Interviewer: The target is an SPX domain-containing protein from Mesangiospermae, possibly just one domain of it: MKFGKSLSNQIEETLPEWRDKFLSYKELKKKLKLIEPKGTGDNNRATKRPRLAAADSTDAGERETNDMTIEELDFIKLLEDELEKLNTFFVEKEEEYIIRLKELQDRVGKVSDLSEEMIKIRKEIVDFHGEMVLLENYSALNYTGLVKILKKYDKRTWSTPSPALHSEGVATTLLHH

The starting design is a 63-residue minibinder: MSKVEELIILFVFRRIRFKGYIRGGEEARKKALKALEEVYSSLTDEQKEVFRDIYEEIKRLLQ

How does it sit?

Designer: Every structure and binding effect here is a computed prediction, not a measurement. The binder's first helix lies along the target's helices, touching Leu83, Phe90, Tyr143 and Leu146, with salt bridges to Glu94 and Glu136. Its second helix meets the target's Val170 and Thr173.

Interviewer: Each candidate alters the first helix of the parent, the best design so far. Take F11I, where the binder's Phe11 touches the target's Leu86, Ser139, Tyr143 and Leu146, and has a backbone hydrogen bond to Asn87.

Designer: It is predicted to bind far worse, with no reliable placement on the target. Isoleucine probably cannot fill the space the ring occupies.

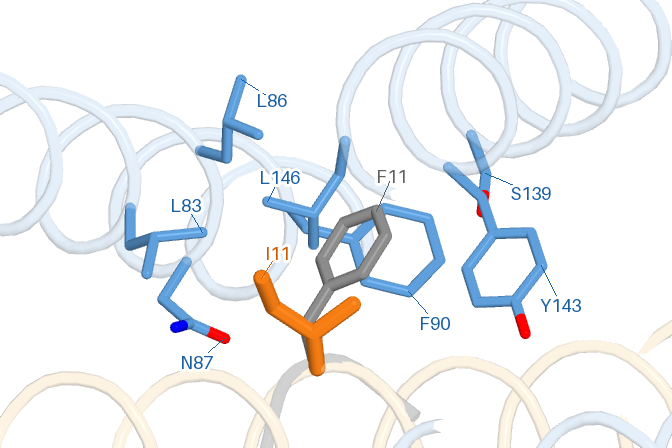
F11I near the target's Leu86, Phe90, Tyr143 and Leu146, with the old side chain gray, the new one orange and target residues blue. Dashes in these pictures mark polar contacts in a single prediction; some don't hold up in repeat predictions, and the text doesn't count them.

Interviewer: And L7I? Leu7 rests against the target's Glu80, Leu83 and Glu84, with a backbone hydrogen bond to Asn87.

Designer: That is a poorer predicted binder. Ile7 keeps only Leu83, and the binder's Leu10 and Phe11 lose links to Asn87, despite gains elsewhere. Branching close to the backbone may fit badly here.

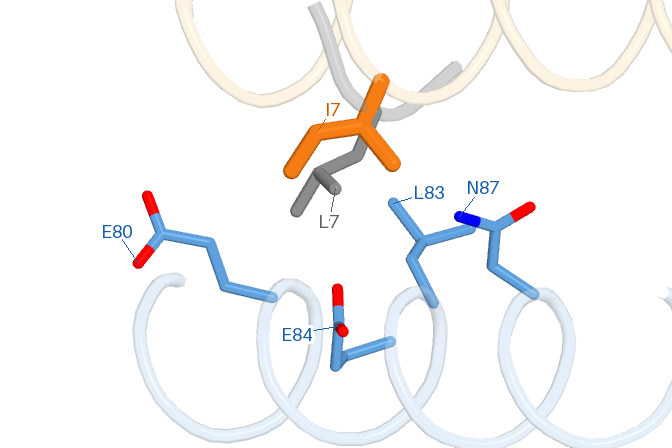
L7I beside the target's Glu80, Leu83, Glu84 and Asn87.

Interviewer: What about I16P, where Ile16 only grazes the target's Leu174?

Designer: Predicted binding weakens sharply, and the complex becomes uncertain. Proline lacks the backbone hydrogen a helix needs, so it probably distorts the main binding helix.

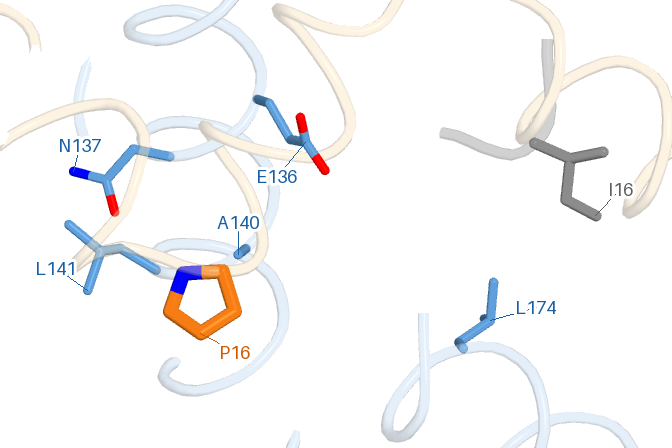
I16P overlaid on the parent's pose, near the target's Ala140 and Leu174.

Interviewer: In E5I+R17D, Glu5 brushes the target's Ser162, and Arg17 forms a salt bridge with Glu94.

Designer: The pair is predicted to bind much worse and has no dependable pose. Aspartate could repel Glu94, but neither substitution can be blamed alone.

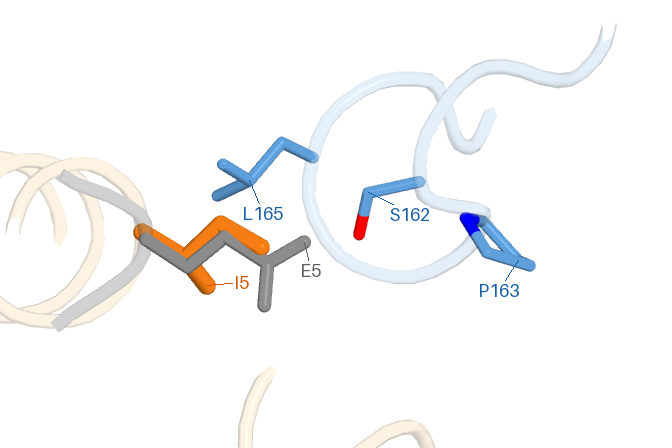
E5I beside the target's Ser162, Pro163 and Leu165.

Interviewer: How about V4S+F18S? Val4 meets the target's Leu79, Glu80 and Leu83, while Phe18 meets Tyr97, Met132, Leu135 and Glu136.

Designer: This is a far poorer predicted binder, with no convincing fit. Small polar serines probably leave both hydrophobic patches uncovered, though their separate costs are unknown.

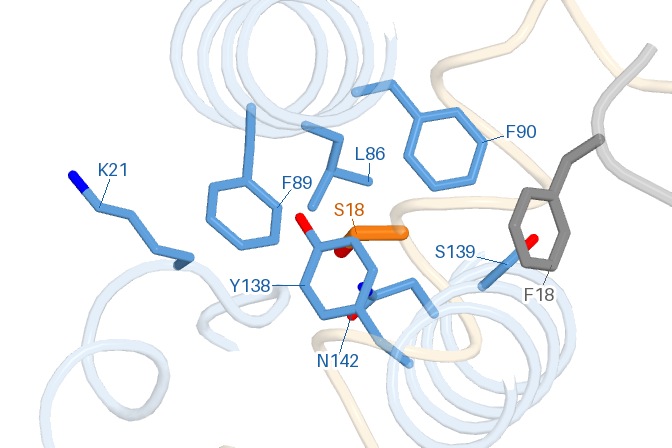
F18S overlaid on the parent's pose, with the target's Phe89, Phe90, Tyr138 and Ser139.

Interviewer: K3V replaces a lysine lying against the target's Glu80.

Designer: It is predicted to weaken binding greatly. Val3 touches Ile76 instead, and the binder's Val4, Phe11 and Arg23 lose contact with Glu80, Tyr143 and Met132, respectively. Positive charge may help near Glu80, but the contacts don't fully explain so large a drop.

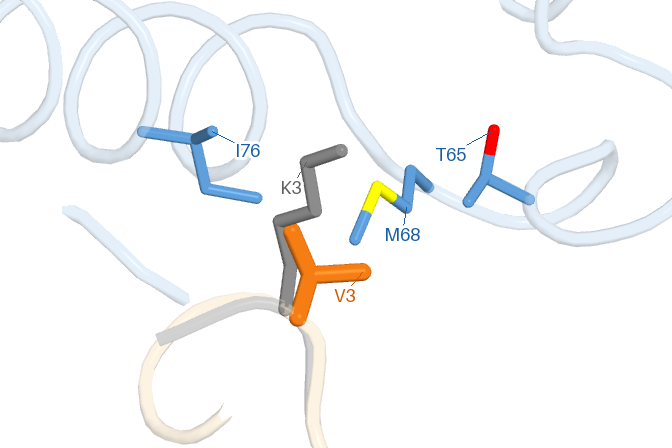
K3V near the target's Met68 and Ile76, with the parent overlaid on the new pose.

Interviewer: V4F+F11V changes Val4, by the target's Leu79 and Leu83, and Phe11, by Leu86 and Leu146.

Designer: Predicted binding is far worse, and no trustworthy complex emerges. Shrinking Phe11 may hurt as it does in F11I, and Phe4 may crowd its site, but the effects are entangled.

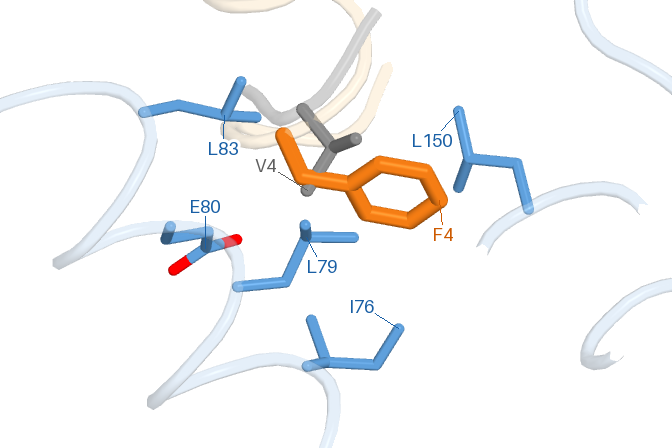
V4F among the target's Ile76, Leu79, Leu83 and Leu150.

Interviewer: What does I16F do to that light touch on the target's Leu174?

Designer: It makes a much poorer predicted binder, again without a reliable pose. So marginal a contact doesn't explain this. The ring might disturb the binder's own packing.

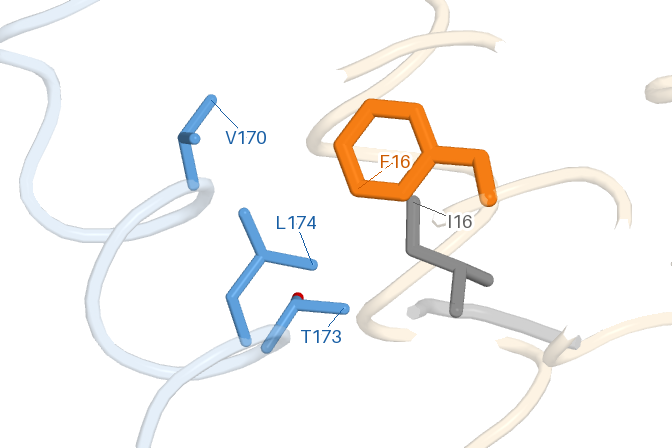
I16F near the target's Val170, Thr173 and Leu174.

Interviewer: Consider R15F. Arg15 lies against the target's Phe90, Ser139 and Tyr143, and hydrogen-bonds to Ser139 and the Leu174 backbone.

Designer: This candidate is predicted to bind better and becomes the parent. Phe15 gives up the hydrogen bonds but touches Phe90, Ser139, Ala140, Tyr143 and Leu174. This largely hydrophobic site probably prefers a nonpolar side chain to a buried charge. The binder's Glu38 also gains a hydrogen bond to the target's Ser167.

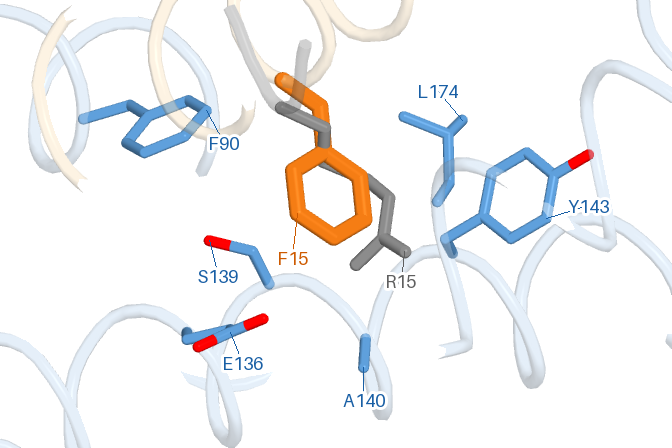
R15F among the target's Phe90, Ser139, Ala140, Tyr143 and Leu174.

Interviewer: And R14F+R17I? Arg14 rests on the target's Phe90 and Val91, and Arg17 pairs with Glu94.

Designer: Together they are predicted to weaken binding severely, leaving the placement uncertain. Both remove positive charge near an acidic stretch, which may matter.

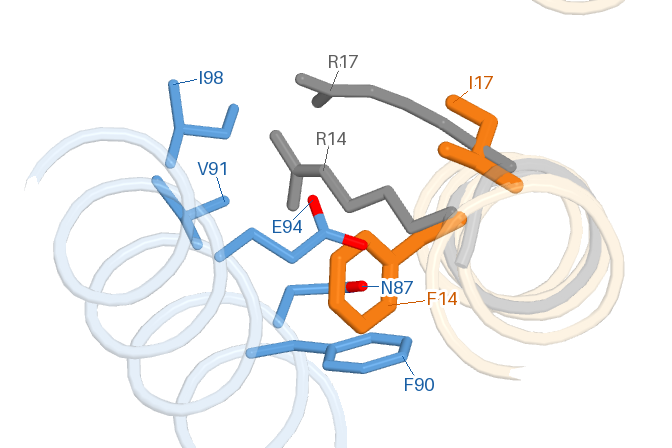
R14F+R17I overlaid on the parent's pose, by the target's Phe90, Val91 and Glu94.

Interviewer: What about R14F alone, over the same Phe90 and Val91?

Designer: It too is predicted to bind far worse, with no settled pose, so R17I isn't needed for the drop. Arginine's flexible stem can probably cover those residues while its tip stays in water, which a rigid ring cannot mimic.

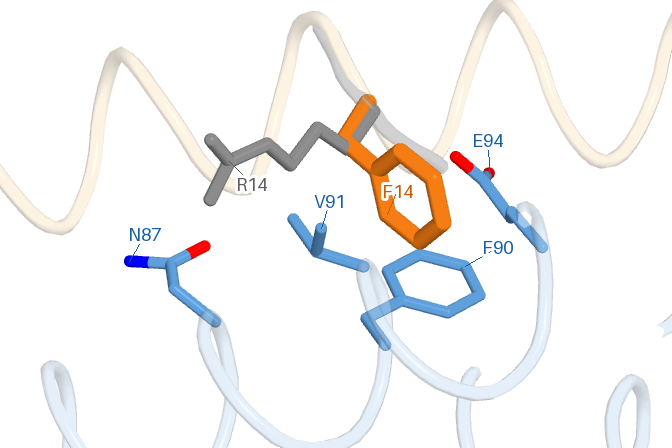
R14F overlaid on the parent's pose, by the target's Asn87, Phe90 and Val91.

Interviewer: In L7K+R23M, Leu7 contacts the target's Glu80, Leu83, Glu84 and Asn87. Arg23 touches Met132 and forms a salt bridge with Glu136.

Designer: That is a better predicted binder, and both substitutions carry forward. Lys7 keeps Glu80, Leu83 and the Asn87 hydrogen bond, and forms a salt bridge with Glu84. Met23 lies against Met132 and Glu136. Lysine plausibly suits a leucine flanked by acids, but the credit cannot be divided.

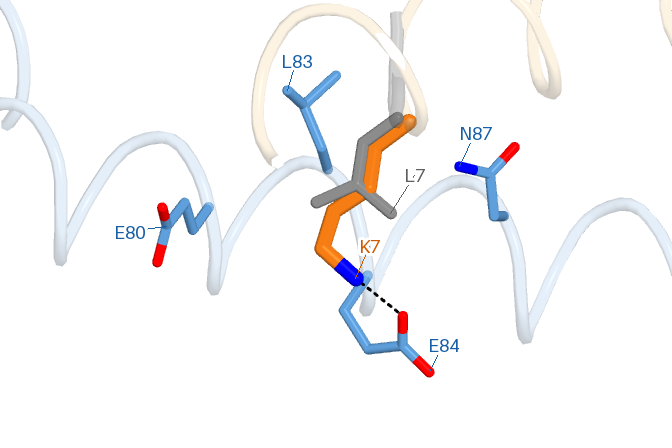
L7K beside the target's Glu80, Leu83, Glu84 and Asn87.

Interviewer: And V12I, with Val12 now touching the target's Tyr143 and Val170?

Designer: Predicted binding is about the same, so the parent stays. Ile12 keeps Tyr143 and trades Val170 for Leu165, apparently an even hydrophobic exchange.

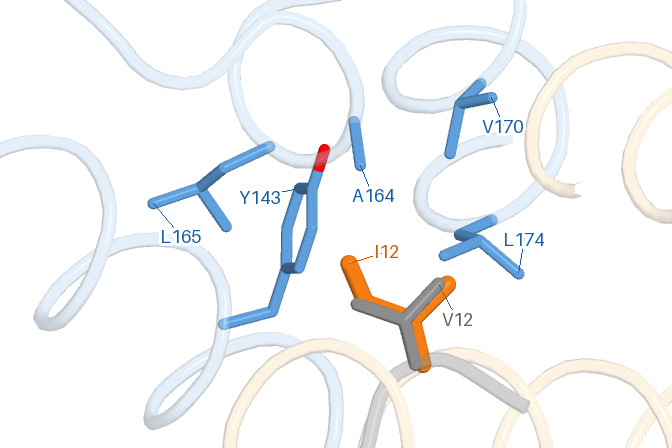
V12I near the target's Tyr143, Leu165 and Val170.

Interviewer: F15I replaces the ring now against the target's Phe90, Ser139, Ala140 and Leu174.

Designer: It is predicted to strengthen binding, giving a new parent. Ile15 keeps all but Ala140, while the binder's Phe11 gains the target's Asn142 and Val12 regains Leu174. The site seems to want hydrophobicity without needing a ring, and less bulk may let neighbours settle.

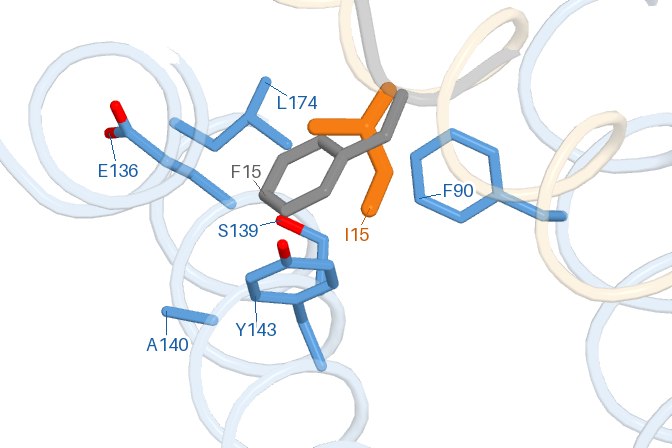
F15I among the target's Phe90, Ser139, Ala140 and Leu174.

Interviewer: How does M23K fare? Met23 touches the target's Met132, Val133 and Glu136.

Designer: It leaves predicted binding essentially unchanged and isn't kept. Lys23 holds those contacts and adds a salt bridge to Glu136, whose benefit may be offset by the cost of shedding water.

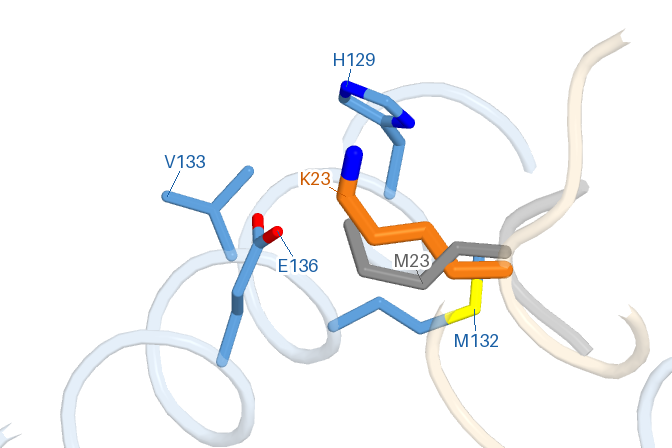
M23K beside the target's Met132, Val133 and Glu136.

Interviewer: And R17K, where Arg17 now forms salt bridges with the target's Glu94 and Glu95?

Designer: The two are comparable predicted binders, and arginine stays. Lys17 only skims Glu94, and the binder's Phe18 loses its links to that residue. Those contacts seem dispensable, at least while the positive charge remains.

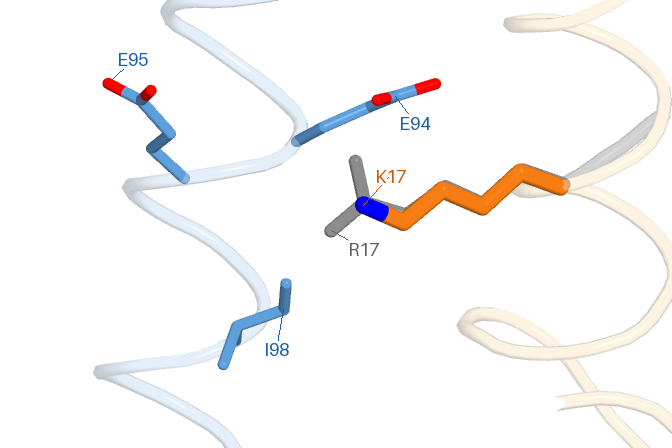
R17K near the target's Glu94, Glu95 and Ile98.

Interviewer: Take K7L+F11L. Lys7 has its salt bridge to the target's Glu84, and Phe11 touches Leu86, Asn87, Phe90, Asn142 and Leu146.

Designer: The candidate is predicted to bind worse and is set aside. Leu7 still touches Glu84 but cannot pair with its charge, and Leu11 keeps only Leu86 and Asn87. Either loss could contribute.

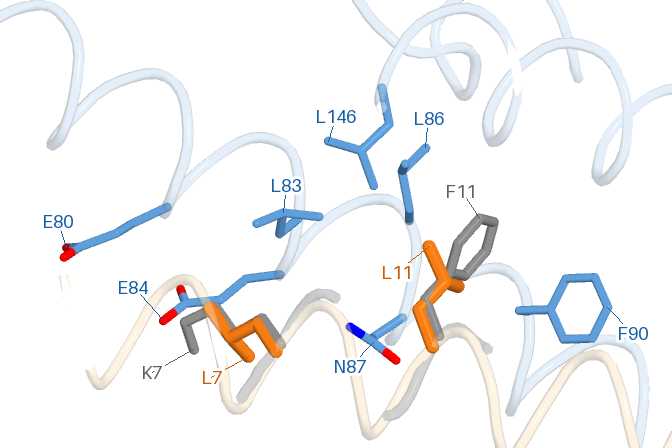
K7L+F11L by the target's Glu84, Leu86, Phe90 and Leu146.

Interviewer: Which design comes out best overall?

Designer: The one carrying L7K+R15I+R23M, a far better predicted binder than the start, with a confidently modelled interface: MSKVEEKIILFVFRIIRFKGYIMGGEEARKKALKALEEVYSSLTDEQKEVFRDIYEEIKRLLQ

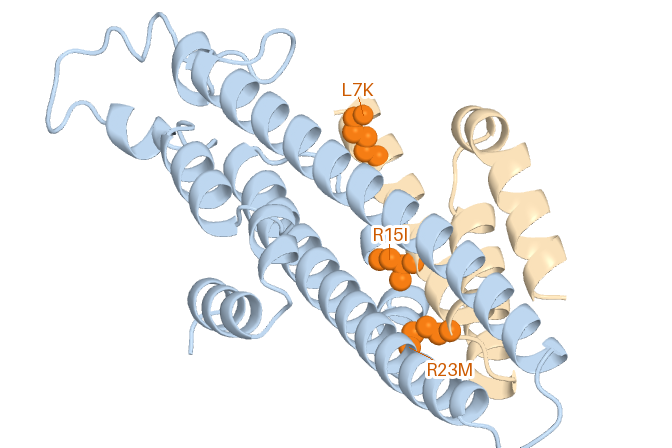
The final complex, with the target pale blue, the binder pale orange and side chains that differ from the start as orange spheres.

Interviewer: So what does this target want?

Designer: The predictions favor a helix with a hydrophobic face: phenylalanine at binder position 11, by the target's Leu86, Phe90 and Leu146, and a nonpolar residue at 15, by Phe90 and Leu174, where isoleucine does best of those tried. Val4, Ile8 and Phe18 extend that face, though none is tested alone.

Along the edges, they favor long, positive binder side chains: Lys3 near the target's Glu80, probably Lys7 by Glu84, Arg14 over Val91, and arginine or lysine at 17 by Glu94. Position 12 accepts valine or isoleucine, and 23 methionine or lysine. They argue against shrinking Phe11, valine at 3, isoleucine at 7, phenylalanine at 14, and proline or phenylalanine at 16, even though that position scarcely meets the target.